Designing a minibinder against a Porphyromonas single-stranded DNA-binding protein

The target, Porphyromonas single-stranded DNA-binding protein: MSYNKVILIGNVGKDPEVKYFDRESCVATFSLATNERGYVKPNGEEVPPTTDWHQITTFKYTAMFVEKYVRKGAYLFVEGRIHYRDFTDRQGRSQRTTEIIADKVELLGRDRQHDSTTMETGVTTLSPEDAGDKYKKYTDMIKGKDPDLPF

The starting binder, 64 residues long: HRMSKEEKREAIEEWIEEQAEYWGEFYRNGPGVEPLGIRTIEEFLDRLAQFEPEMAAQMRRDLQ

The predicted pose of the binder on its target:
């Protein structure tokens, strides 16, 4: 018997892709960023901050929750399991991709972590209802302005 | 209302294309990189069965 559990807390990189195959047969995928802060070594060398990007896949009721409430920038708790796929790409090279199959997704509001000091953060939870075309607009701007941004 | 066999096939094929585009953008290497390596309906259903076996079984029945 084995045990496979992943817990991630981070921010959604771009609006999820959602597809229905029937009434309740729903799949949603999105990227989640987790950050490691930078530091300075004892010898004075600076180590820059890094970002890891995770592929999140959800099914059924979890995917329907994602469709309704999860948008770019959302701050999430994600729990699931890790899965690897090996394949040969079109250039004949061996590739390995990693995905997290999530069975629990929760919105974490920044305002809930700051009592009456929400003005300090200035961040509010984004409404999930109107994510329609705003992703494409912001993606086009980001891609044109700073191609090095991870999102 | 239930999706027809052809609508369901098209939804799977669209998902496959959308995933390649979605994740390819993250890698900045342009088209032709397929992050999940899923290219056919059979591969989609095999992966789905690993995580959601009843959903996959129903889809197989619907696509016969």
């Amino acid at each position: 018997m084995s045990y496979n559990k992943v817990i991630l807390i981070g921010n959604v990189g771009k609006d999820p892709e959602v597809k229905y195959f029937d009434r309740e047969s729903c799949v949603a995928t999105f990227s989640l960023a987790t950050n490691e802060r930078g530091y300075v070594k004892p010898n004075g060398e600076e180590v820059p901050p890094t970002t890891d990007w995770h592929q999140i896949t959800t099914f059924k009721y979890t995917a329907m929750f994602v469709e309704k409430y999860v948008r770019k920038g959302a701050y999430l708790f994600v729990e699931g399991r890790i899965h690897y796929r090996d394949f040969t790409d079109r250039q004949g090279r061996s590739q390995r991709t990693t995905e997290i199959i999530a069975d629990k997704v929760e919105l974490l509001g920044r305002d809930r972590q700051h009592d009456s000091t929400t003005m300090e953060t200035g961040v509010t939870t984004l409404s999930p209802e109107d994510a329609g075309d705003k992703y494409k607009k912001y993606t086009d701007m980001i891609k044109g302005k700073d191609p090095d941004l991870p999102f | 209302h239930r999706m027809s066999k052809e609508e369901k096939r098209e939804a799977i094929e669209e998902w496959i294309e959308e995933q390649a585009e979605y994740w390819g953008e993250f890698y900045r290497n342009g088209p032709g990189v397929e992050p999940l390596g899923i290219r056919t309906i059979e591969e989609f259903l095999d992966r789905l069965a690993q995580f959601e076996p009843e959903m996959a079984a129903q889809m197989r029945r619907d696509l016969q």

The site lay across the target's strands and adjoining loops, mixing aromatic residues (F21, W53, F59) with charged ones (K14, E17, K19, R85, E99). All structures and outcomes here are unverified predictions from a structural model, not measurements. Each round changed the baseline, the best design up to that point.

Round 1 changed Y to Q at position 22, in the first helix. The tyrosine had packed against target K14, E17 and F30 and hydrogen-bonded to the backbone of K14 and S31. With this change, recognition of the target was predicted to deteriorate sharply. Glutamine reached only E17, probably lacking the length and broad ring to do both jobs.

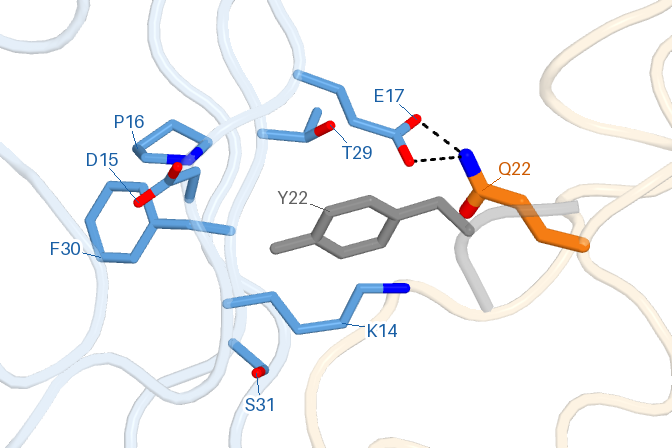
Y to Q at position 22 near target K14, E17, F30 and S31, with the old side chain gray, the new one orange and target residues blue. Each close-up shows one of several predicted models, with close polar atoms joined by dashes; the text counts only contacts that most of the models share.

Round 2 changed E to Q at loop position 34, which had formed a salt bridge with target R90. The predicted effect on binding was negligible. Glutamine made no lasting contact, so the bridge seemed dispensable.

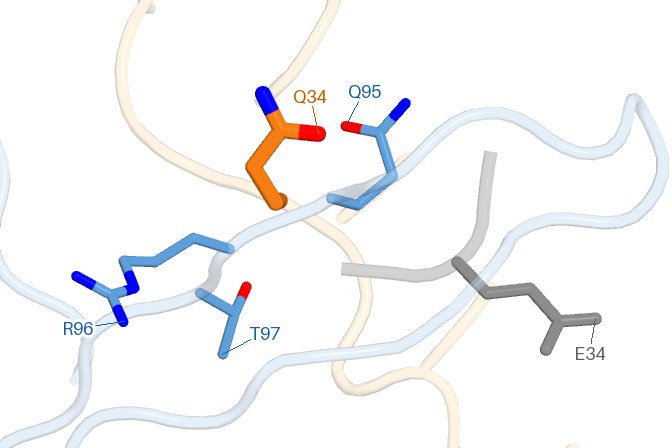
E to Q at position 34, with target Q95, R96 and T97.

Round 3 changed R to Q at position 28, a first-helix residue without steady target contact. The predicted binding outlook was neutral. Glutamine likewise stayed clear of the target, and the starting design remained the baseline.

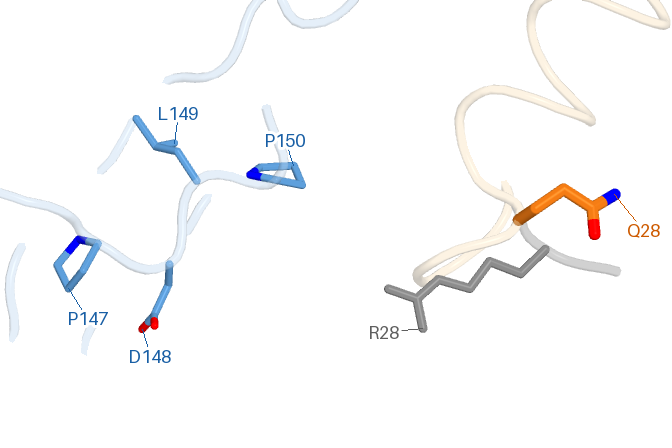
R to Q at position 28, with target P147 through P150.

Round 4 changed R to W at position 47 and Q to E at position 50, in the second helix. The arginine had hydrogen-bonded to target T57 and paired with E99, while the glutamine had grazed R81 and H83. Recognition was predicted to improve, and this became the baseline. W47 packed against target T57, F59 and R85 and hydrogen-bonded to E99; E50 hydrogen-bonded to target H83. Tryptophan plausibly covered more surface while still donating a hydrogen bond, but neither change was tested alone.

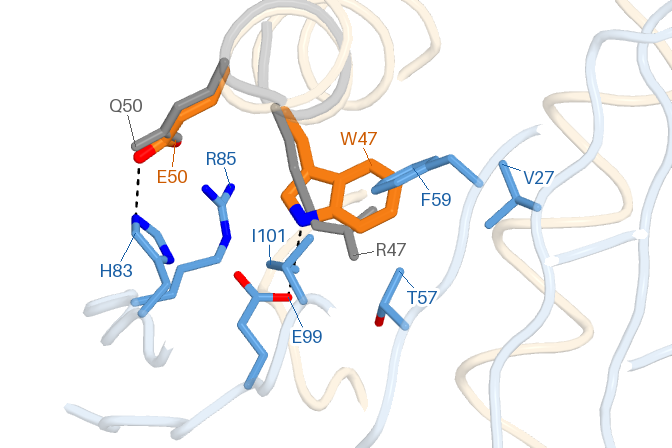
R to W at position 47 and Q to E at position 50, with target T57, F59, H83, R85 and E99.

Round 5 changed P to L at loop position 31, where proline had made no steady target contact. The predicted effect was favorable, and the leucine was carried forward with W47 and E50. L31 packed on target W53, as binder V33 now did too. The longer hydrophobic side chain probably helped bury that ring, and removing proline may have let the loop adjust.

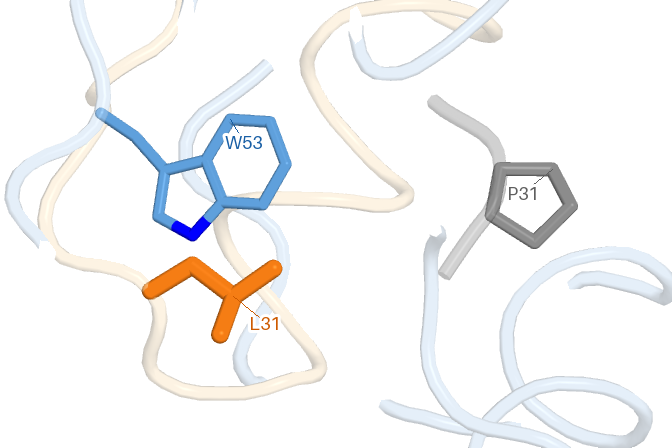
P to L at position 31, with target W53.

Round 6 changed E to D at position 18, in the first helix. The glutamate had bridged to target K19 while lying near the like-charged E17. The binding outlook was computed to be neutral. Aspartate kept both the attraction and the repulsion, perhaps explaining the tie.

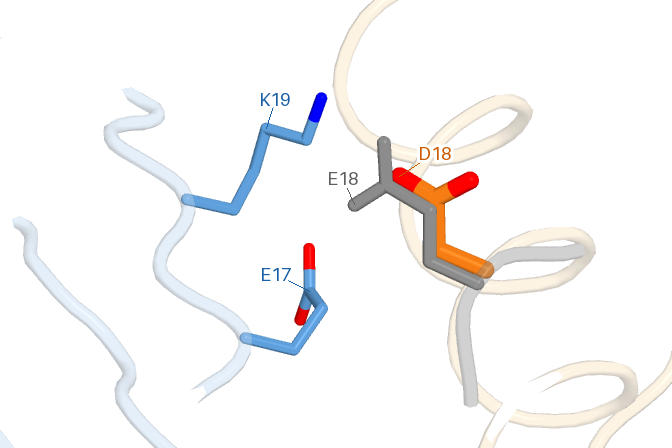
E to D at position 18, with target E17 and K19.

Round 7 changed R to Q at position 2, where arginine had only brushed target D22. Recognition was expected to continue essentially unaltered. Glutamine lost that contact, which had apparently contributed little.

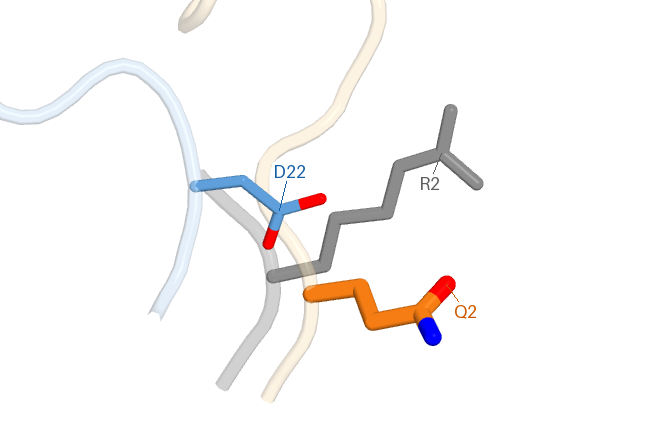
R to Q at position 2, with target D22.

Round 8 changed A to P at position 11 and E to Y at position 52. The alanine had packed on target F21; the glutamate had packed on F59 and K60 and formed a salt bridge with K60. The predicted effect was strongly unfavorable. The binder shifted, P11 and Y52 merely grazed target K19 and K60 respectively, and binder M3 and K8 lost their hold on target F21 and D22. Proline may have distorted the first helix, though the tyrosine could share the blame.

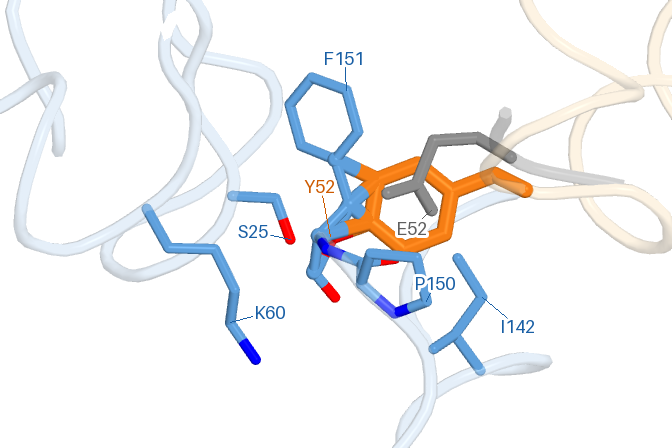
E to Y at position 52, with target S25, K60, I142, P150 and F151.

Round 9 changed E to K at position 34 and R to M at position 39, both in the loop. In this baseline, E34 packed on target T97 and bonded through its backbone to Q55, while R39 hydrogen-bonded to the backbone of target T88. The predicted binding outlook was negative. K34 packed on target Q95 but sat near positive R93, M39 made no steady contact, and binder P35 lost its backbone bond to target T97. Repulsion may have unsettled the loop, but the two effects could not be separated.

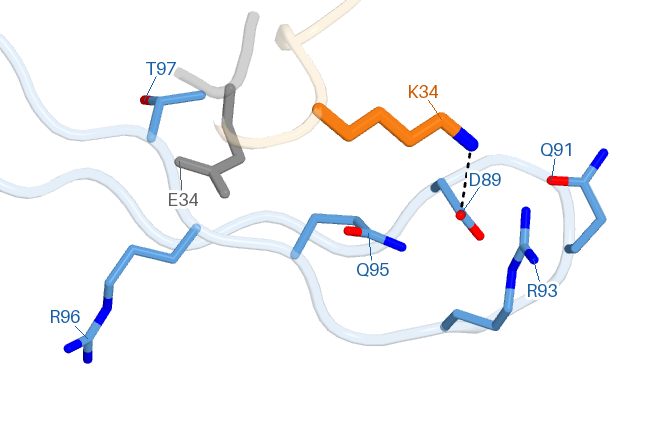
E to K at position 34, with target R93, Q95, R96 and T97.

Round 10 changed A to G at position 11 and E to K at position 18, residues that had contacted target F21 and K19 respectively. Modelled recognition stayed about level. Glycine only skimmed those two target residues, while K18 formed a salt bridge with target E17. With opposite charges nearby, position 18 could apparently pair either way.

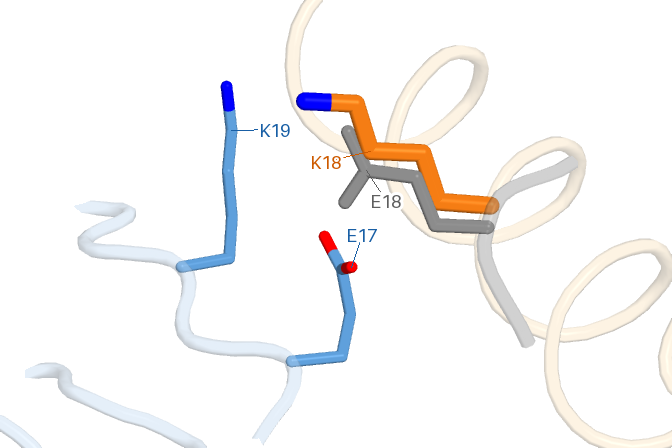
E to K at position 18, with target E17 and K19.

Round 11 changed A to V at position 20 and F to N at position 51. The alanine had no steady target contact, whereas the phenylalanine, in the second helix, had packed against target F59, H83 and I101. The computed effect was highly unfavorable. Neither new residue engaged the target, the binder moved, and its Y22 lost backbone bonds to target K14 and D15. Small, polar asparagine probably could not cover the hydrophobic patch, although valine might also have disturbed the fold.

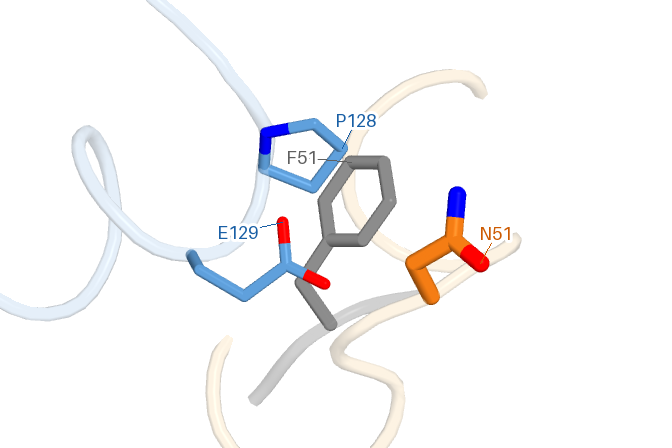
F to N at position 51, with target P128 and E129.

Round 12 changed R to M at position 2 and E to D at position 14. The arginine had grazed target D22, and the glutamate had formed a salt bridge with target K19. The predicted binding outlook was neutral. Methionine made no steady contact and the shorter aspartate scarcely reached K19, suggesting another dispensable bridge.

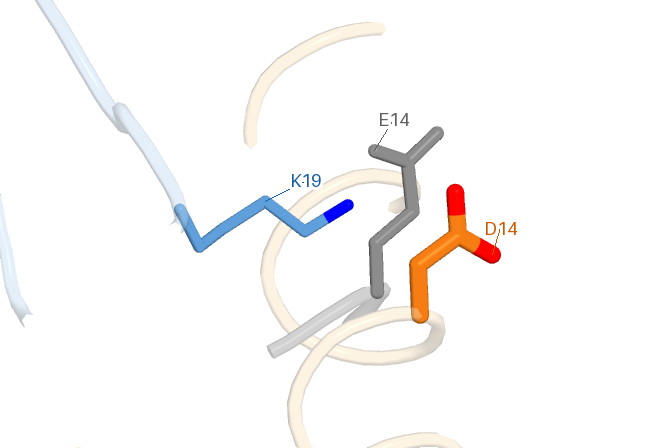
E to D at position 14, with target K19.

Round 13 changed E to M at position 25, a first-helix residue that had formed a salt bridge with target K14. Recognition was predicted to deteriorate severely. The model could no longer place the binder reliably, so the new contacts were unknown. This charge pair may have helped position K14, against which binder Y22 and F26 packed.

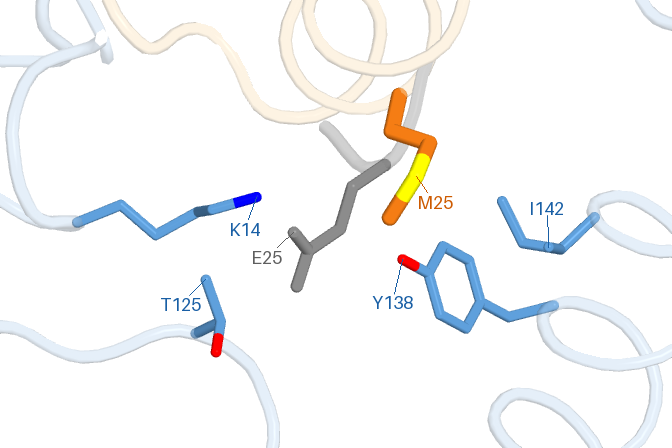
E to M at position 25, overlaid on the baseline pose, with target K14, T125, Y138 and I142.

Round 14 changed E to A at position 18, removing the acid beside target E17 and K19. The change was predicted to have essentially no effect. Alanine simply packed on E17. Since D, K and A were all tolerated, charge here seemed to matter little.

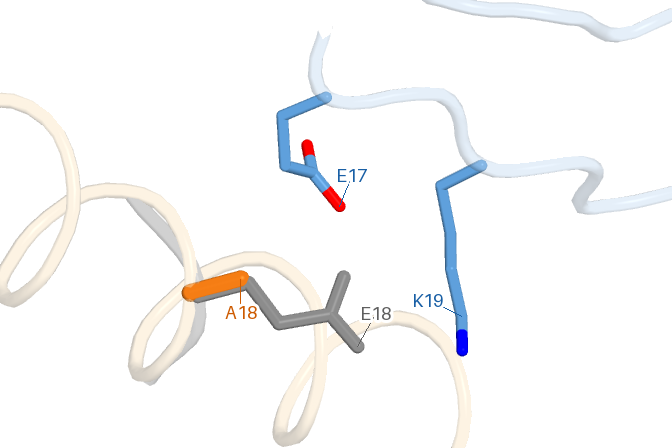
E to A at position 18, with target E17 and K19.

Round 15 changed R to E at position 39 and E to H at position 52. The arginine had bonded to the backbone of target T88, and the glutamate had contacted target F59 and K60. The expected binding outlook was neutral. E39 paired with target R90, while H52 kept the packing on F59 and K60 without the salt bridge. Neither original charge appeared essential, though the changes could have offset each other.

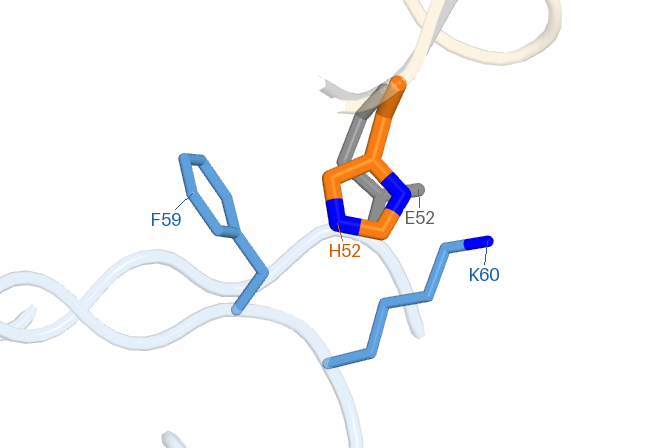
E to H at position 52, with target F59 and K60.

Round 16 changed I to P at loop position 38, which had packed against target R85. Predicted recognition deteriorated greatly. Proline made no steady contact, the binder shifted, and its L31 left target W53. Both the lost packing and proline's constrained backbone may have displaced the loop.

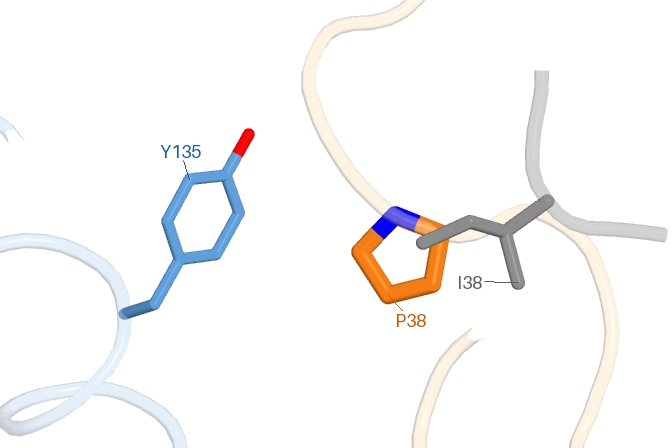
I to P at position 38, with target Y135.

The best design was the round 5 baseline, carrying L31, W47 and E50. It had a confidently modelled interface and was predicted to bind far better than the start.

Its sequence: HRMSKEEKREAIEEWIEEQAEYWGEFYRNGLGVEPLGIRTIEEFLDWLAEFEPEMAAQMRRDLQ

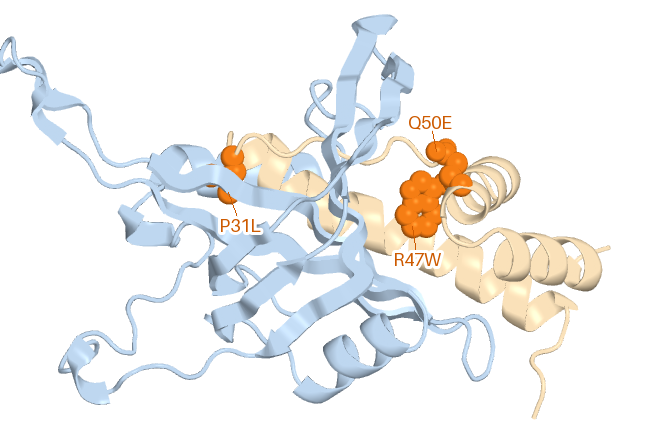
The final complex, with the target pale blue, the binder pale orange and side chains that differ from the start as orange spheres.

For this target, the predictions favor large aromatic and hydrophobic side chains, secured by selected polar contacts. They favor tyrosine at binder position 22, reaching the target backbone around K14 and S31, and an acid at 25 for target K14. They also favor leucine at 31 against target W53 and isoleucine at 38 against target R85. In the second helix, with evidence only from paired changes, they favor W47 together with E50, and F51, around target F59 and H83.

Binder positions 2, 14, 18 and 28 tolerated the substitutions tried, so a salt bridge alone did not mark a position as important. The predictions argue against shrinking Y22, replacing the acid at 25 with methionine or putting proline at 38. Less certainly, they warn against a small polar residue at 51, proline within the first helix, and a positive charge at 34 near target R93.